The target is a Cupin 2 conserved barrel domain protein from Halobacteria.

Target sequence: MPDVTSLETLEEAPHAEVFEERTPRTVRLQLDADDRVPKHRHPESNVVIHLIDGAVDLTLGEEVFGLEPGDVVRFDGDQDVSPYAVEDSTALVVFAPKTDA

Starting binder: MKKYYFIIKDNTLYMYRAATGKQIAIIADNYSREELIEIVENFAKELDFDIVKDGNLIVIYER

None of these binders has been made or tested, so every structure and binding effect is a prediction.

## Step 1: Met15 and Phe43

The starting binder is the first template, the best design so far. Its Met15 rests on target Pro38, and its Phe43 covers target Arg36, Val37 and Pro38. Tighter or looser binding after Met15Ala and Phe43Met?

Much looser, by prediction, with no reliable placement on the target. Both substitutions plausibly strip packing from that proline.

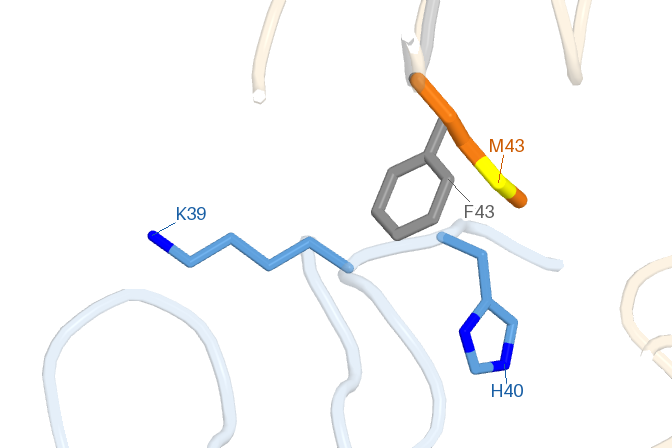
Phe43Met near target Lys39 and His40, with the old binder overlaid on the new pose (old side chain gray, new orange, target blue). In every panel, a dashed line is a polar contact in that particular model; the description keeps to bonds found in a majority of the models.

## Step 2: Tyr4, Met15, Phe43 and Lys45

Binder Tyr4 hydrogen-bonds to target Asp35, Met15 and Phe43 share target Pro38, and Lys45 has no steady partner. Is the variant with Tyr4Lys, Met15Gly, Phe43Trp and Lys45Glu a poorer binder than the template?

Yes, it is predicted to be far poorer. Its position is uncertain, and with three contacting residues replaced, none can be blamed alone.

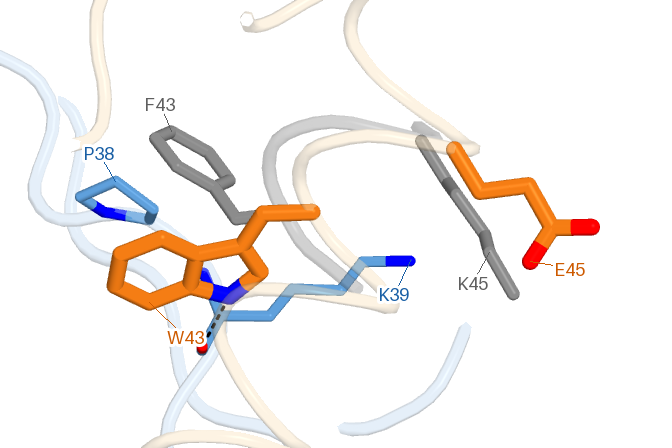
Phe43Trp and Lys45Glu near target Pro38 and Lys39, with the old binder overlaid.

## Step 3: Phe6 and Ile39

Binder Phe6 lies against target Pro38, while Ile39 grazes target Pro38 and Lys39. Is the Phe6Tyr, Ile39Leu variant worth synthesizing for tighter binding?

No, it is expected to bind worse, and no dependable complex emerges. Tyrosine's hydroxyl may be unwelcome in a nonpolar contact.

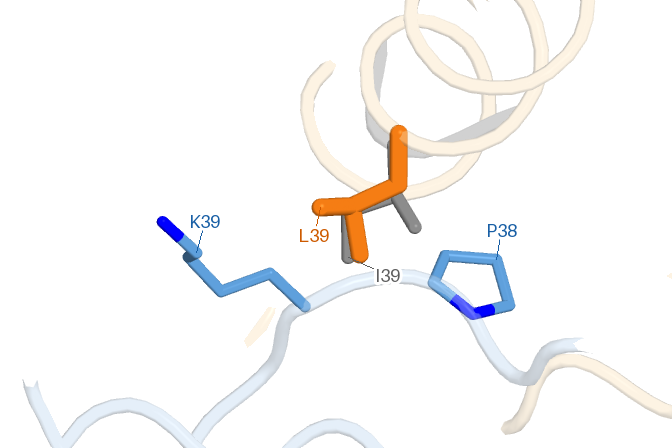
Ile39Leu beside target Pro38 and Lys39.

## Step 4: Asp29 and Phe43

Binder Asp29 brushes target His42, while Phe43, on the binder's helix, covers target Arg36 through Pro38. Tighter or looser after Asp29Lys and Phe43Leu?

Far looser in the model, which cannot settle on a placement. The lost aromatic ring or the reversed charge could be responsible.

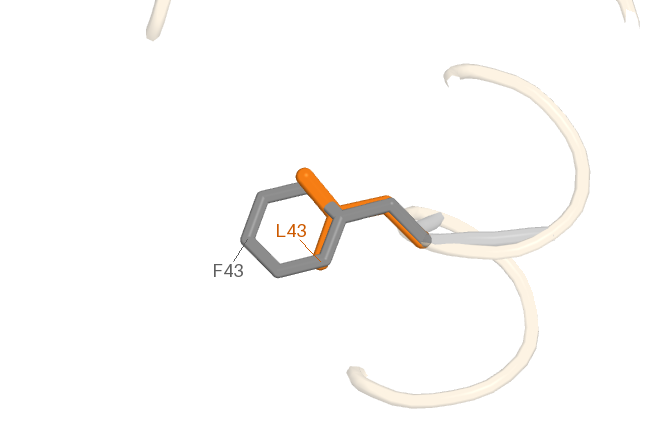
Phe43Leu with the old binder overlaid and no target residue near enough to draw.

## Step 5: Thr12 and Ile26

Binder Thr12 just reaches target Arg25, and Ile26 sits against target Ala16, Glu17 and Val27. Do Thr12Asp and Ile26Met make a poorer binder?

No, an equivalent one by prediction, so the template stays. Asp12 forms salt bridges with target Arg22 and Arg25, and Met26 meets target Arg25, Val27 and Phe95. Repulsion between Asp12 and target Glu17, along with contacts lost by binder Lys22, may cancel the gains.

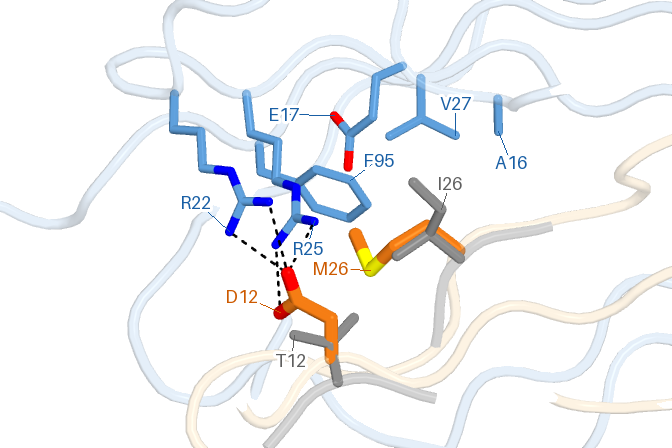
Ile26Met and Thr12Asp among target Glu17, Arg22, Arg25, Val27 and Phe95.

## Step 6: Lys2, Ile26 and Tyr31

Binder Lys2 pairs with target Asp34, Ile26 contacts target Ala16, Glu17 and Val27, and Tyr31 skims target Arg41. Are Lys2Glu, Ile26Ser and Tyr31Met worth making for a tighter grip?

Probably not; predicted binding looks unchanged, and they are not kept. Glu2 loses the salt bridge and Ser26 only brushes target His15, suggesting that the old contacts contribute little.

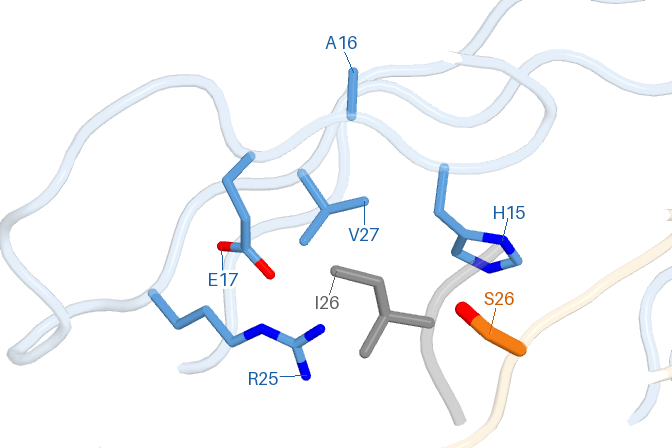
Ile26Ser near target His15, Ala16, Glu17 and Val27.

## Step 7: Gln23, Ile26 and Phe43

Binder Gln23 hydrogen-bonds to target Pro14, Ala16 and Arg28. Ile26 also touches that alanine, and Phe43 covers target Arg36 through Pro38. Tighter or looser after Gln23Leu, Ile26Val and Phe43Trp?

Looser, as computed, with no trustworthy arrangement. Since position 26 has tolerated other changes, the other substitutions are likelier causes.

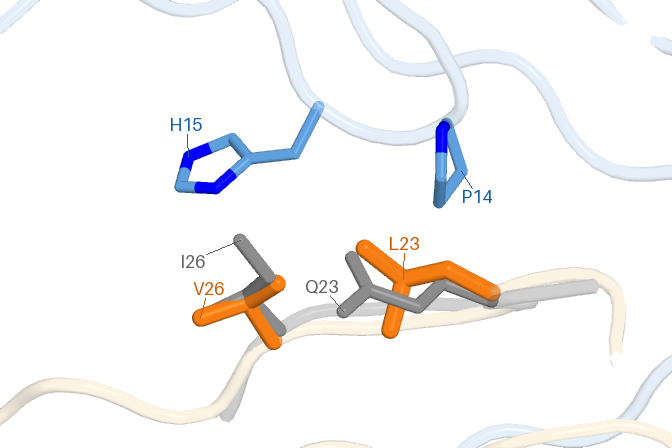
Gln23Leu and Ile26Val near target Pro14 and His15, with the old binder overlaid.

## Step 8: Met15 and Gln23

Binder Met15 touches only target Pro38, while Gln23 lies along target Pro14 through Ala16. Is the Met15Trp, Gln23Met variant a poorer binder?

No, it is predicted to be better, and becomes the template. The binder shifts, with Trp15 spanning target Leu31, Arg36, Val37 and Pro38, and Met23 forming a backbone hydrogen bond with target His15. The broad indole ring probably fills this surface better, though neither substitution is tried alone.

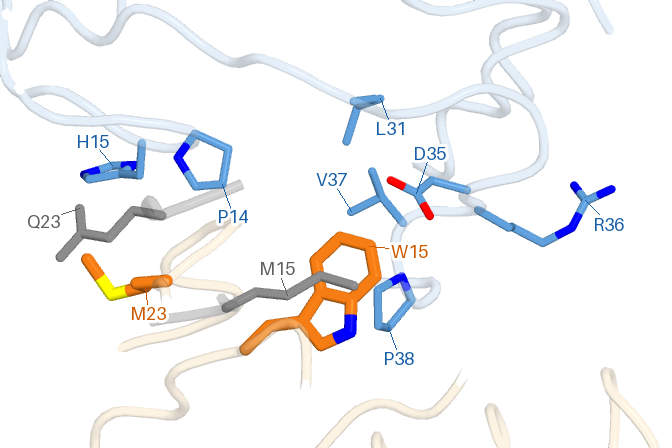
Gln23Met and Met15Trp with target His15, Leu31, Arg36, Val37 and Pro38.

## Step 9: Phe6, Arg17, Phe43 and Glu46

Binder Phe6 and Phe43 press on target Pro38. Arg17 forms salt bridges with target Asp32 and Asp35, as Glu46 does with target Lys39. Is a variant with Phe6Tyr, Arg17Lys, Phe43Leu and Glu46Asp worth synthesizing?

No, it is expected to bind far worse, and its placement is unresolved. Though conservative, these substitutions may disturb ring packing and shorten the reach of both charges.

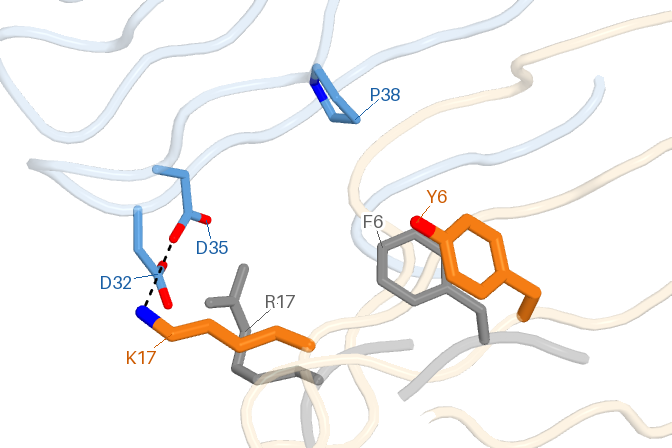
Arg17Lys and Phe6Tyr near target Asp32, Asp35 and Pro38.

## Step 10: Ile27, Ala28 and Asp29

Binder Ile27 leans on target Pro38 and His40, while its neighbours Ala28 and Asp29 have no steady partners. Tighter or looser after Ile27Val, Ala28Ser and Asp29Glu?

Much looser, the prediction says. Without a credible complex, contacts cannot explain why.

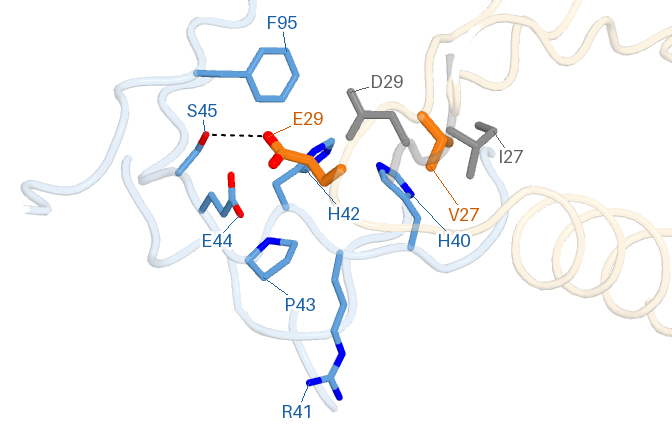
Asp29Glu and Ile27Val near target His40 through Ser45 and Phe95.

## Step 11: Thr12, Ile27, Asp29 and Leu47

Of these binder residues, only Ile27 holds steady contacts, with target Pro38 and His40. Do Thr12Ser, Ile27Val, Asp29Glu and Leu47Met give a poorer binder?

No, a far better one by prediction, and all four enter the template. Val27 keeps both contacts, Glu29 forms salt bridges with target Arg22 and Arg25, and Met47 reaches target Arg36. Glutamate's extra length plausibly brings its charge to the arginines. Step 10 shares Val27 and Glu29, which casts suspicion on its Ala28Ser.

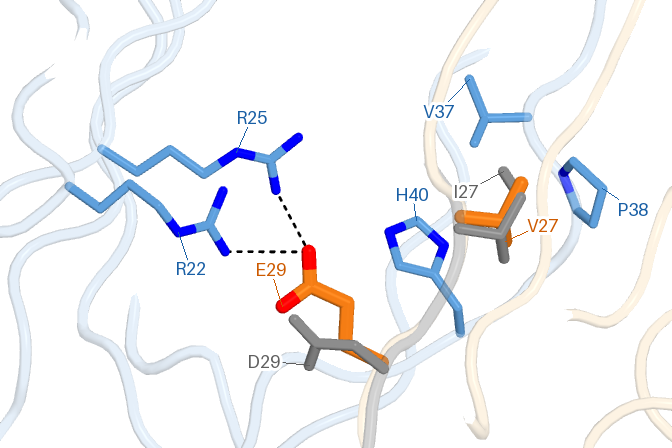
Ile27Val and Asp29Glu with target Arg22, Arg25, Pro38 and His40.

## Step 12: Asn11 and Ala28

Neither Asn11, in a binder loop, nor Ala28, in its third strand, steadily touches the target. Are Asn11Gly and Ala28Ser worth making?

No, predicted binding is far worse. Ser28 grazes target His40, and binder Met23 loses its backbone bond to target His15, perhaps because the strand sits differently.

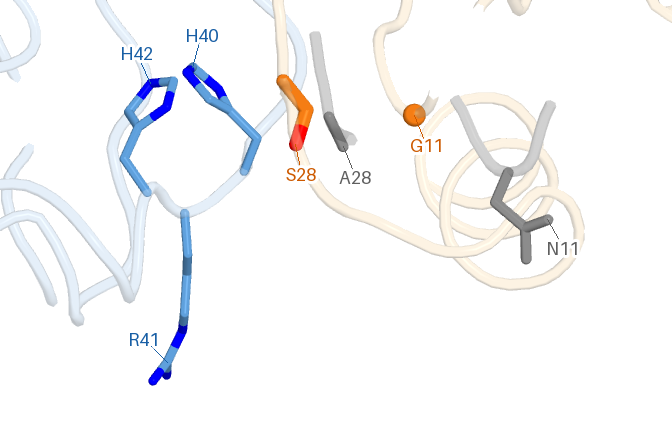
Ala28Ser and Asn11Gly with target His40, Arg41 and His42.

## Step 13: Lys22 and Glu29

Binder Lys22 skims target Ala13 and Pro14, while Glu29 pairs with target Arg22 and Arg25. Tighter or looser after Lys22Phe and Glu29Trp?

Looser, as modelled. Phe22 rests on target Pro14, and Trp29 on target Arg25, His42 and Phe95. This packing apparently cannot repay the loss of the salt bridges and of binder Met23's backbone bond.

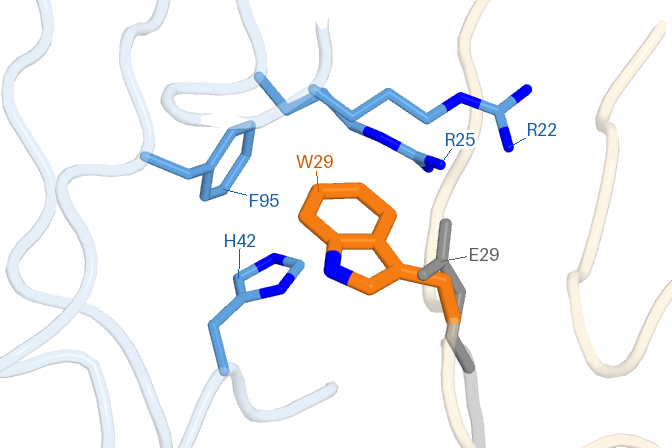
Glu29Trp among target Arg22, Arg25, His42 and Phe95.

## Step 14: Ala28, Phe49 and Asn56

These binder residues all lack lasting target contacts. Is the Ala28Ser, Phe49Tyr, Asn56Asp variant a poorer binder?

Yes, far poorer by prediction. Ser28 again grazes target His40, and binder Ile24 leaves target Pro14, though hydrogen bonds form elsewhere. The contacts explain little, but serine at 28 is now common to three large setbacks.

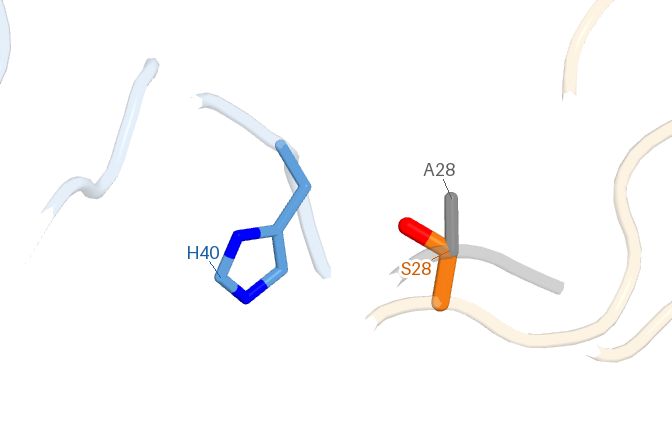
Ala28Ser beside target His40.

## Step 15: Tyr4, Ile26, Glu29 and Phe43

Binder Tyr4 bonds to target Asp35, Ile26 makes only glancing contacts, Glu29 pairs with target Arg22 and Arg25, and Phe43 covers target Arg36 and Pro38. Do Tyr4Phe, Ile26Lys, Glu29Arg and Phe43Ala merit synthesis?

No, binding is expected to be far weaker, with no convincing placement. Positive charge facing the arginines, a missing hydroxyl and a lost ring could all contribute.

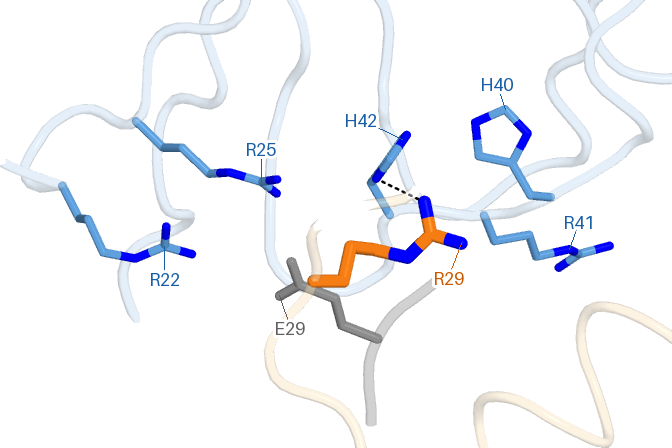
Glu29Arg near target Arg22, Arg25 and His40 through His42.

## Step 16: Lys2, Asp48 and Phe49

In the template, these loop residues have no steady hold on the target. Tighter or looser after Lys2Ala, Asp48Asn and Phe49Tyr?

Tighter, by prediction, and all three join the template. The new residues make no lasting contacts either, so the interface does not explain the gain.

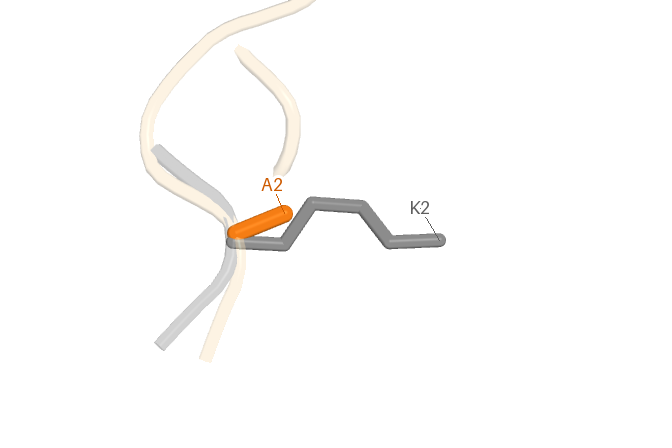
Lys2Ala, with no target residue near enough to draw.

## Step 17: Met23, Val27 and Glu29

Binder Met23 lies on target His15, Val27 touches target Pro38 and His40, and Glu29 pairs with target Arg22 and Arg25. Do Met23Leu, Val27Ile and Glu29Gln make a poorer binder?

Yes, a much poorer one, as computed. Leu23 preserves its contacts, Ile27 retains only target His40, and Gln29 merely brushes target Arg25. Glutamine has glutamate's length without its charge, so the lost salt bridges are the likeliest cause.

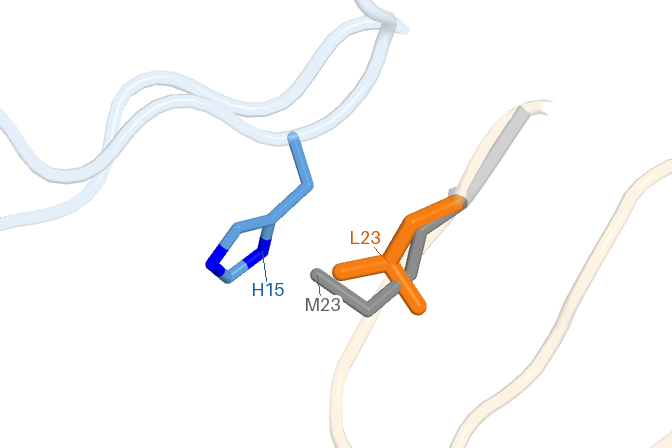
Met23Leu beside target His15.

## What the target asks of a binder

The best design overall comes from step 16 and is predicted to bind far better than the start, with a confidently modelled interface.

Final binder: MAKYYFIIKDNSLYWYRAATGKMIAIVAENYSREELIEIVENFAKEMNYDIVKDGNLIVIYER

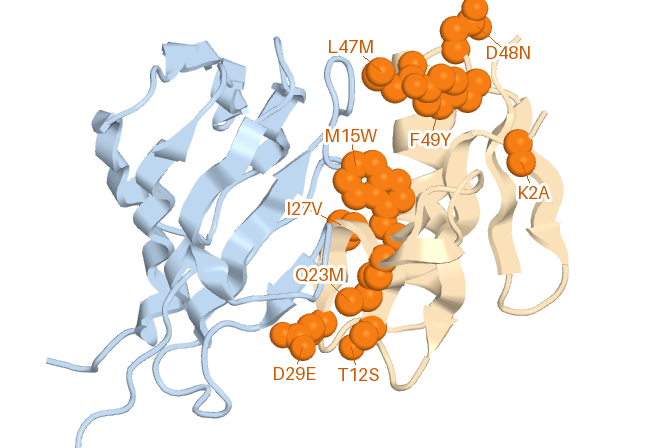
The final complex, with the target pale blue, the binder pale orange and side chains that differ from the start as orange spheres.

The predictions favor a nonpolar cluster around target Pro38 and its neighbours, built from binder Phe6, Trp15, Val27 and Phe43, with Met47 against target Arg36. They also favor complementary polar groups: binder Glu29 facing target Arg22 and Arg25, Arg17 facing target Asp32 and Asp35, and Tyr4 hydrogen-bonding to target Asp35. Binder Met23 adds a backbone bond to target His15, while position 26 appears tolerant.

Because substitutions come in groups, these individual roles are inferences. Still, the predictions argue against serine at binder position 28, tyrosine at 6, replacing Phe43, or removing the negative charge at 29, since every variant with one of those changes fares worse.